Mutating a minibinder against a GNAT family acetyltransferase

A lone tryptophan, set in a strand, was the bulkiest residue of the binding site on this GNAT family N-acetyltransferase from an Alphaproteobacteria bacterium. Near it lay a helix with leucine and alanine side chains, and a loop and strands bearing glutamates and arginines. The binding outcomes here were judged from predicted structures, so both were computed and neither was measured.

Target sequence: MMATLIRRATADDAARIGAIARAAYAKYVSRIGREPAPMVADFAGHIAAEHVVVVKTAGVVDGYMVAWAETDAYFVDNIAVGPARQGRGLGRKLMAHAADEAKRRHLPAIRLYTNAAMTENLSMYAHMEFIETHRVVEKGFARVYMRWTVPAGEK

Starting binder sequence: NDSGSPAAKRVRREVMRIAKKLQRAGAISAEYVEIVRKVAKDASLARLKRILGRLQSAEARLN

Predicted complex (target, then binder):
Amino acid sequence: MMATLIRRATADDAARIGAIARAAYAKYVSRIGREPAPMVADFAGHIAAEHVVVVKTAGVVDGYMVAWAETDAYFVDNIAVGPARQGRGLGRKLMAHAADEAKRRHLPAIRLYTNAAMTENLSMYAHMEFIETHRVVEKGFARVYMRWTVPAGEK
Amino acid sequence: NDSGSPAAKRVRREVMRIAKKLQRAGAISAEYVEIVRKVAKDASLARLKRILGRLQSAEARLN
Repeated sequence: MMATLIRRATADDAARIGAIARAAYAKYVSRIGREPAPMVADFAGHIAAEHVVVVKTAGVVDGYMVAWAETDAYFVDNIAVGPARQGRGLGRKLMAHAADEAKRRHLPAIRLYTNAAMTENLSMYAHMEFIETHRVVEKGFARVYMRWTVPAGEK
Repeated sequence: NDSGSPAAKRVRREVMRIAKKLQRAGAISAEYVEIVRKVAKDASLARLKRILGRLQSAEARLN
């Protein structure tokens, strides 16, 4: 039986997280014409700020999420699952963790963005019942912002 | 699955009506509306009601 565990990242996870980010986002470099922000992110800094969780299966870190609370939402900055582990529900498990954090913190929503060229992600978030809120060009990236509102009656 | 039931068809129509309204208001893109159409096409009544509720919440935020 293979257990799935989500835990806060530690400094020892930084290299593995970076490797996952580079592997997961590599296919978008040609579409965007540059490395997406997660491929060059300061994961050590995010980990020190306690913004990062990892998902593990059988003792191996297979995915991560960078997220933090804002005034009116739990903001998911980036999320990735290693290519060999994609399609197995790990991304949904990480997003379920974000929903639990939003509820625990009494925040009304999760908010995120994805690059407009990452059409697979846009479709995936729509299937998770995220609603597009706006599109913007930021730092040279075409970004699609989306919101998932915590259902009424949930804590 | 009840995706072809009269109730599901009625809710699907309302989902698309609100999605188009949000698009006209500039709140969501045409690309997102098309994704909603695809998701709603085979969705159960229960899922359609959840999607409808989320779109109604987005509509309320226009004010």

The 63-residue binder met the site with its second helix, the loop before it, and its third helix. Residues numbered above 100 belong to the target, and the rest to the binder unless stated otherwise. Each trial mutated the template, meaning the best design so far, and was compared with it.

Trial 1 made V39→L/R47→Y/R50→K. V39 in the second helix had rested against H127, while in the third helix R47 hydrogen-bonded to the H127 backbone and R50 formed a salt bridge with E129. The variant showed a large loss in predicted affinity and was set aside. No reliable pose emerged. Disturbing both arginines near an acidic residue may have been costly, but the mutations were not tested separately.

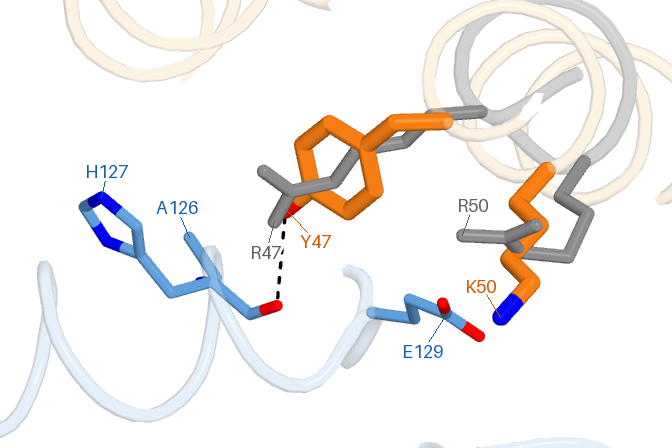
R47→Y and R50→K beside target A126, H127 and E129, with old side chains in gray, new ones in orange and target residues in blue. Each close-up shows one of several predicted models, with close polar atoms joined by dashes; the text counts only contacts that most of the models share.

Trial 2 made I35→L in the second helix, where isoleucine had packed against L122, S123 and A126. With this mutation applied, predicted binding went up, and the variant became the template. Leucine touched the same residues, so the contacts did not explain the gain.

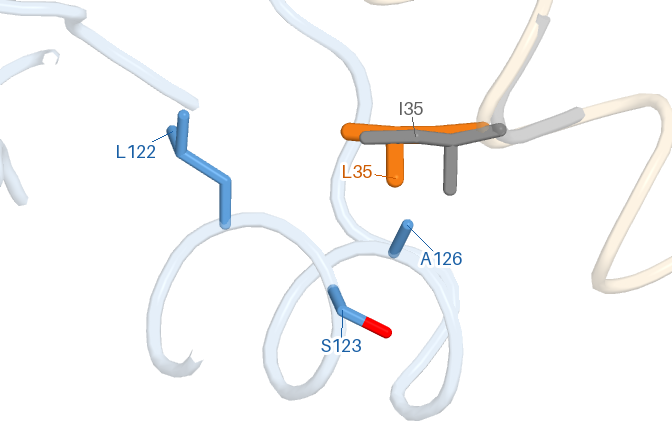
I35→L beside target L122, S123 and A126.

Trial 3 made I28→L/V39→F/I51→V. Loop residue I28 had grazed E132, V39 had lain against A126 and H127, and I51 in the third helix had brushed E129. These mutations left the predicted interaction about as strong as before, and the template stood. L28 and V51 sat more snugly against their partners, F39 kept valine's contacts, and Y32 reached A126. Position 39 evidently had room for a ring.

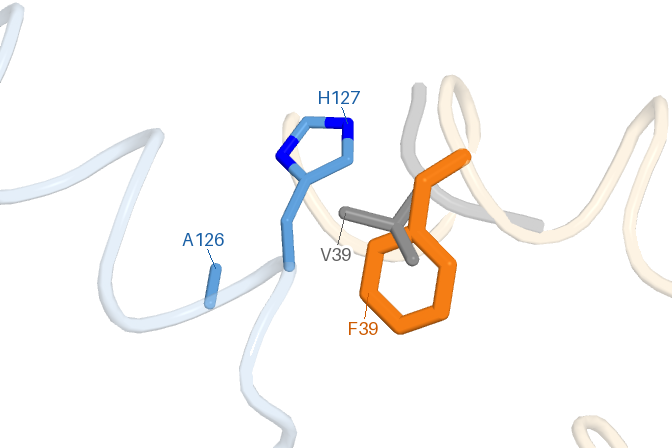
V39→F beside target A126 and H127.

Trial 4 made Y32→F/L35→I/R47→K. Y32, in the second helix, had hydrogen-bonded to the F130 backbone and packed against I131, E132 and M146. L35 had touched L122, S123 and A126, and R47 had bonded to the H127 backbone and paired with E129. This form was predicted to bind better than the template and replaced it. F32 lost the hydrogen bond but added A126, while I35 kept only L122. K47 held the backbone bond and touched E129 without a salt bridge, and R61 came near the like-charged R147. Closer seating of the ring may have helped, though no mutation could be credited alone.

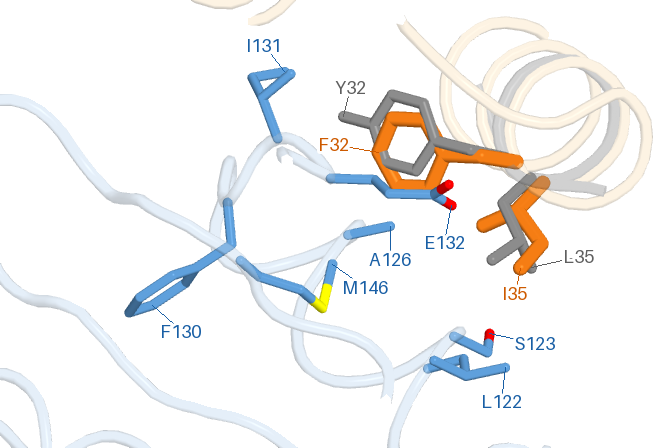
Y32→F and L35→I among target L122, A126, F130, I131, E132 and M146.

Trial 5 made S29→D/F32→V/R50→N. Loop residue S29 had hydrogen-bonded to E132 and R135, F32 had nestled among A126, I131, E132 and M146, and R50 had paired with E129. Predicted binding dropped steeply, and the variant was discarded. It could not be placed with confidence. Plausibly, aspartate repelled E132, valine underfilled the ring's space, and neutral asparagine could not replace the salt bridge.

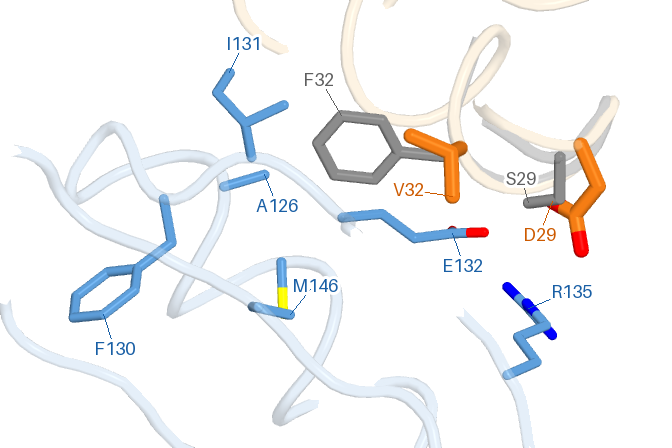
F32→V and S29→D laid onto the earlier design's pose, near target A126, E132, R135 and M146.

Trial 6 made F32→W/V39→S/R50→G, replacing the ring beside M146, the valine against A126 and H127, and the arginine paired with E129. The result was a large loss in predicted affinity, so the template stayed. The binding pose was uncertain. Tryptophan may have been too bulky, but serine also removed nonpolar surface, and glycine both deleted a charge and tends to destabilize helices.

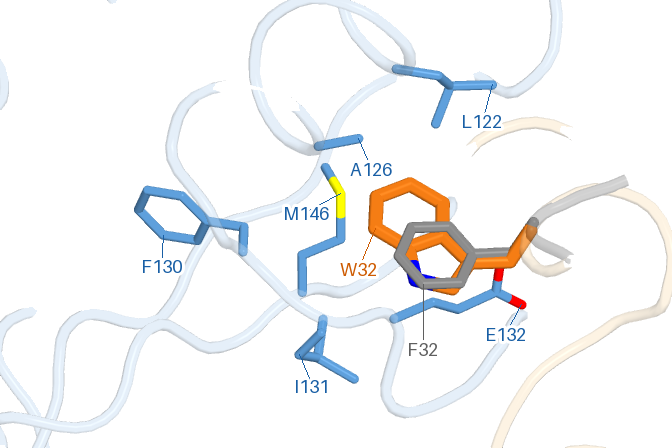
F32→W among target L122, A126, I131, E132 and M146.

Trial 7 made S29→K/F32→E/R54→L. S29 had bonded to E132 and R135, and F32 had covered the patch around M146. R54, in the third helix, had stretched along E129, I131 and W148, forming a salt bridge with E129 and a hydrogen bond to the T149 backbone. Once these were applied, predicted binding went far down, and none was kept. No dependable pose was found. Glutamate probably suited neither the nonpolar patch nor nearby E132, and leucine's side chain cannot donate a hydrogen bond.

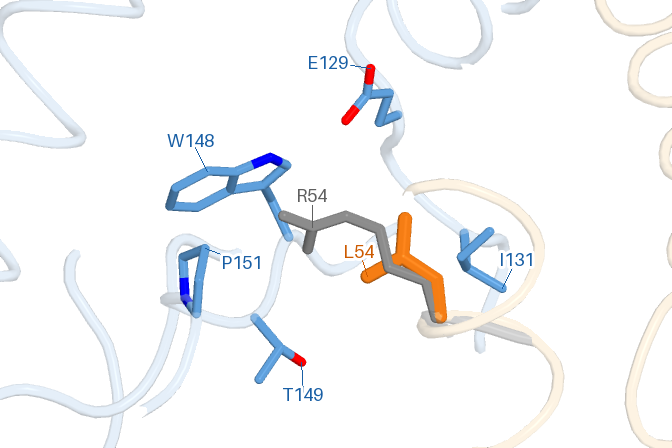
R54→L laid onto the earlier design's pose, near target E129, I131, W148 and T149.

Trial 8 made I28→L/I35→V/R54→K. I28 had touched E132, I35 had touched L122, and R54 had spanned E129, I131, W148 and T149. The combination left the modelled interaction roughly unchanged and was not carried forward. L28 and V35 kept their partners, and E31 and F32 also met L122. K54 gave up the salt bridge but preserved the packing and the T149 bond, suggesting that a long chain ending in a hydrogen-bond donor could do much of arginine's job.

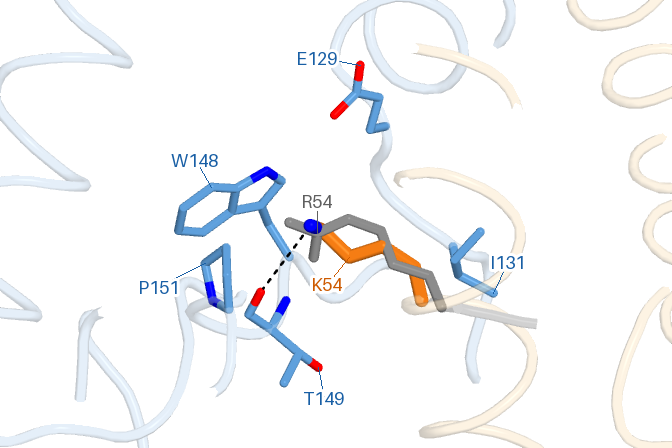
R54→K beside target E129, I131, W148 and T149.

Trial 9 made I28→K/E31→P/I35→L. I28 had lain against E132, E31 in the second helix had formed a salt bridge with R135, and I35 had met L122. This form performed far worse than the template in prediction and was dropped. Its placement was unresolved. Since L35 had been favorable earlier, suspicion fell on the other mutations, especially proline, which removed the charge facing R135 and could distort the helix.

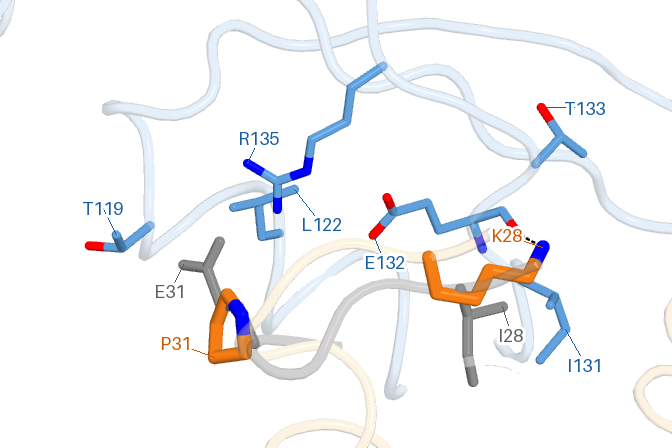
I28→K and E31→P near target L122, E132 and R135.

Trial 10 made E31→D/F32→M/L55→V. E31 had paired with R135, F32 had contacted A126, I131, E132 and M146, and L55 in the third helix had packed against I131. Predicted binding fell sharply, leaving the template in place. D31 kept the salt bridge and R54 gained a bond to the E129 backbone, but M32 reached only E132 and M146, and V55 scarcely met I131. Thinner packing over A126 and I131 was the likely cost.

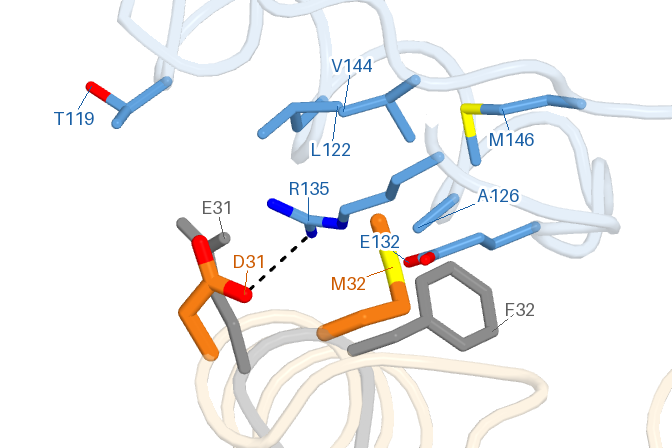
F32→M and E31→D near target A126, E132, R135 and M146.

Trial 11 made F32→I alone, at the ring lying among A126, I131, E132 and M146. The variant suffered a large loss in predicted affinity and was rejected. No trustworthy pose remained. Because isoleucine is also nonpolar, hydrophobicity was evidently not enough here, and the ring's flat shape and reach probably mattered.

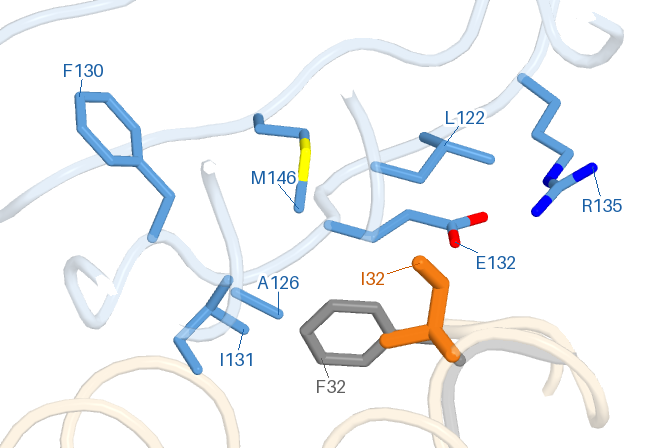
F32→I among target A126, I131, E132 and M146.

Trial 12 made E31→Q/F32→L/R50→G, altering the partners of R135, the M146 patch and E129, respectively. With these applied, computed binding went down heavily, and the template was retained. The model settled on no convincing pose. Losing the ring fitted the isoleucine result, although the charges facing R135 and E129 had vanished too.

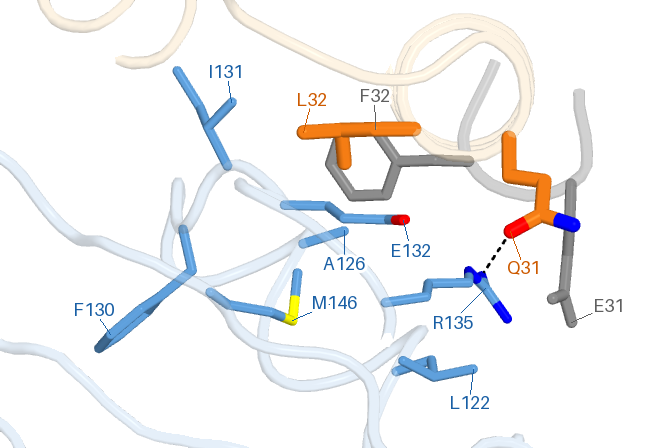
F32→L and E31→Q near target A126, E132, R135 and M146.

Trial 13 made A27→E/E31→D/F32→D. Loop residue A27 had skimmed E132 and T133, E31 had paired with R135, and F32 had packed between A126 and M146. The mutations greatly weakened the predicted interaction and were not kept. The pose was again in doubt. Besides removing the ring, they put new negative charges near E132, which probably repelled them.

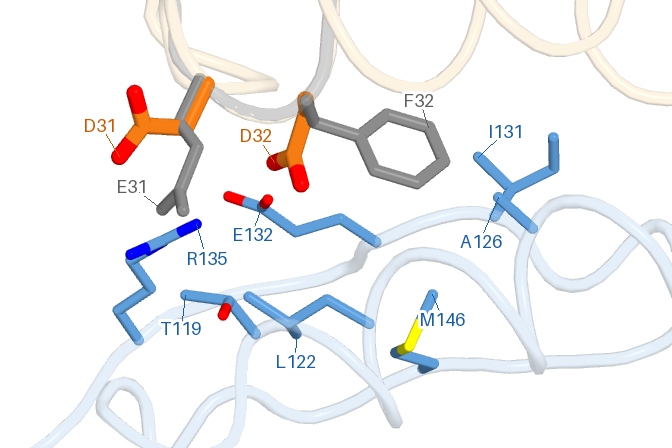
F32→D and E31→D laid onto the earlier design's pose, near target A126, E132, R135 and M146.

Trial 14 made I28→M/F32→Y/R54→K. I28 had touched E132, F32 had packed without hydrogen bonding, and R54 had engaged E129, I131, W148 and T149. This form outperformed the template in predicted binding and took its place. Y32 kept the ring's packing and hydrogen-bonded to the backbones of A126 and F130. K54 left E129 but retained I131, W148 and the T149 bond, while M28 only brushed I131 and E132. S57 and R61 now packed against T149 and R147, respectively. The anchored hydroxyl was a plausible contributor, but it was not isolated, and trial 4 had improved while removing it.

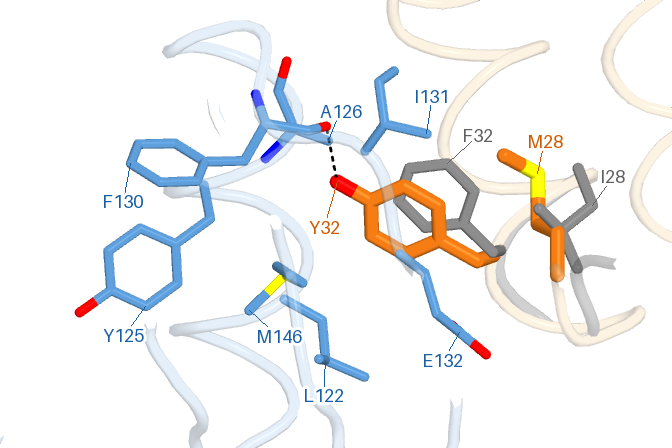
F32→Y and I28→M near target A126, F130, I131, E132 and M146.

Trial 15 made E31→K alone, at the glutamate paired with R135. Predicted binding dropped, and glutamate was retained. K31 hardly reached R135, and Y32 lost its bond to the A126 backbone. Reversing the charge presumably turned attraction into repulsion and nudged the neighboring ring.

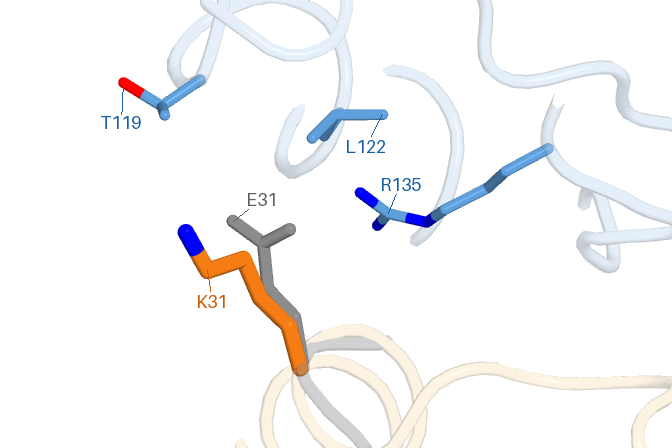
E31→K near target T119, L122 and R135.

Trial 16 made A30→P/Y32→S/S57→Q. A30 in the second helix had lacked a steady partner, Y32 had packed and bonded around A126 and F130, and S57 in the third helix had touched T149. The variant showed a large loss in predicted affinity and was passed over. The binder moved to a different pose, with S32 bonding to target D42 and the backbone of target G45, Q57 grazing target T10, A11 and D12, and P30 still without a partner. Serine kept a hydroxyl but probably could not hold the original site without the ring.

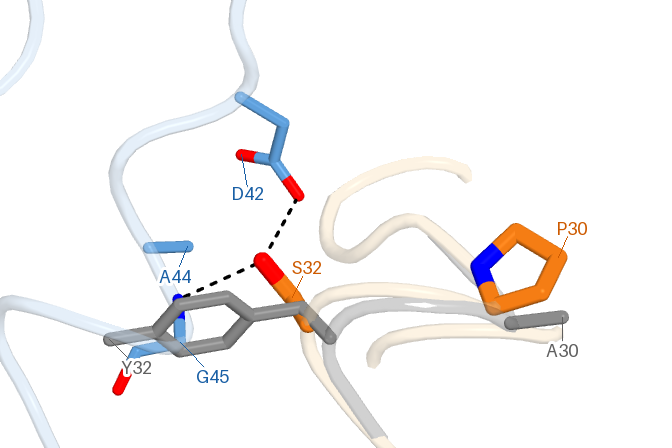
Y32→S and A30→P, with the old binder laid onto the new pose, near target D42, A44 and G45.

Trial 17 made S29→A/Y32→F/K54→L. S29 had hydrogen-bonded to E132 and R135, Y32 to the A126 and F130 backbones, and K54 to the T149 backbone. With these applied, predicted binding went down sharply, and the template held. No pose was well supported. Each mutation removed a hydrogen-bonding group, but phenylalanine had served in an earlier template, pointing to positions 29 and 54 or to the combined loss.

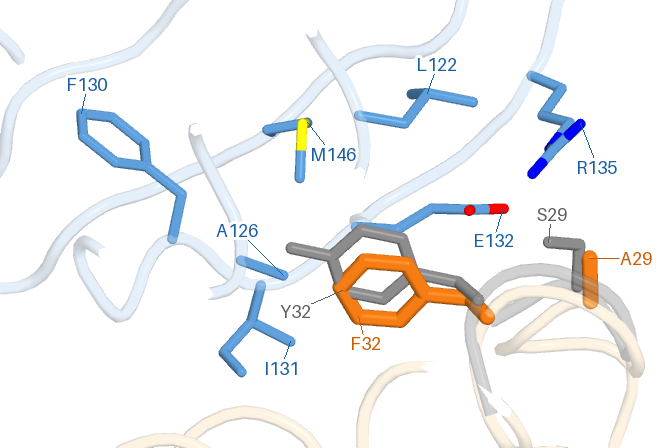
Y32→F and S29→A near target A126, F130, E132 and R135.

Trial 18 made Y32→S/G53→A/K54→V. Y32 had occupied the patch between A126 and M146, G53 in the third helix had made no lasting contact, and K54 had lain along I131, W148 and T149. The mutations severely weakened the predicted interaction and were discarded. The binder relocated, with S32 bonding to target D42 and the backbone of target G45, V54 touching target I47 and A48, and A53 unengaged. The similar move in trial 16 implicated the shared loss of the ring.

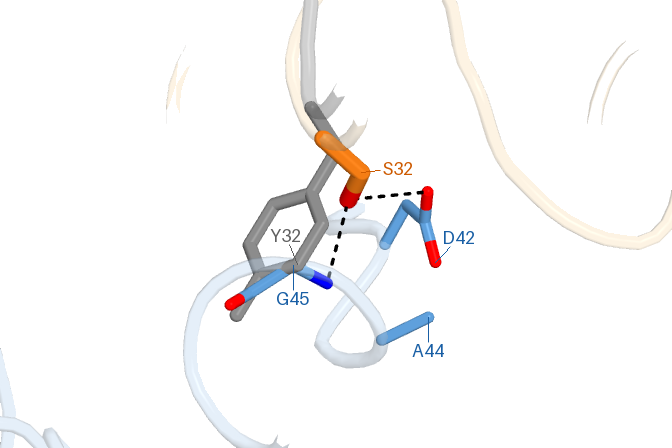
Y32→S, with the old binder laid onto the new pose, near target D42, A44 and G45.

The best design overall came from trial 14. It had a confidently modelled interface and far better predicted binding than the start. Positions 32 and 35 had returned to their original residues, leaving I28→M/R47→K/R54→K as the net change. The contacts did not fully explain so large a gain from such conservative mutations.

Final binder sequence: NDSGSPAAKRVRREVMRIAKKLQRAGAMSAEYVEIVRKVAKDASLAKLKRILGKLQSAEARLN

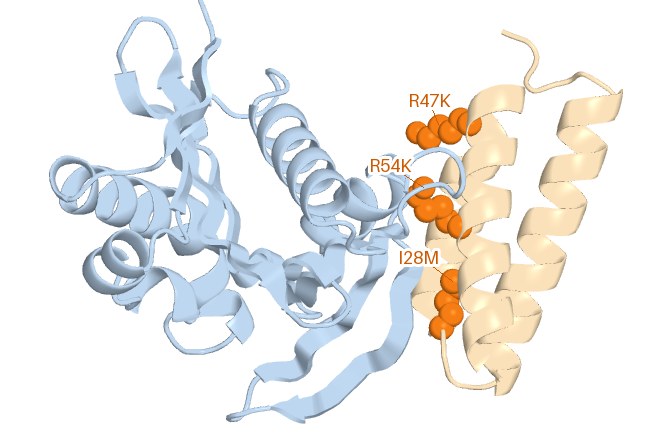
The final complex, with the target in pale blue, the binder in pale orange and side chains that differ from the start as orange spheres.

Above all, the predictions favored tyrosine or phenylalanine at binder position 32, against A126, I131, E132 and M146. They also favored an acidic residue at 31 facing R135, and lysine or arginine at 54, long enough to lie along I131 and W148 and bond to the T149 backbone. Every template kept S29 bonding to E132 and R135, R50 paired with E129, and a basic residue at 47 reaching the H127 backbone, though none of these was tested alone. Nonpolar side chains at 35, 39 and 55 covered L122, A126, H127 and I131, with some freedom of size at 35 and 39. The clearest things to avoid were a nonaromatic residue at 32 and a positive charge at 31. On evidence from combined mutations only, the predictions also disfavored tryptophan at 32, new acids near E132, nonpolar residues at 54, and proline or glycine introduced into the contacting helices.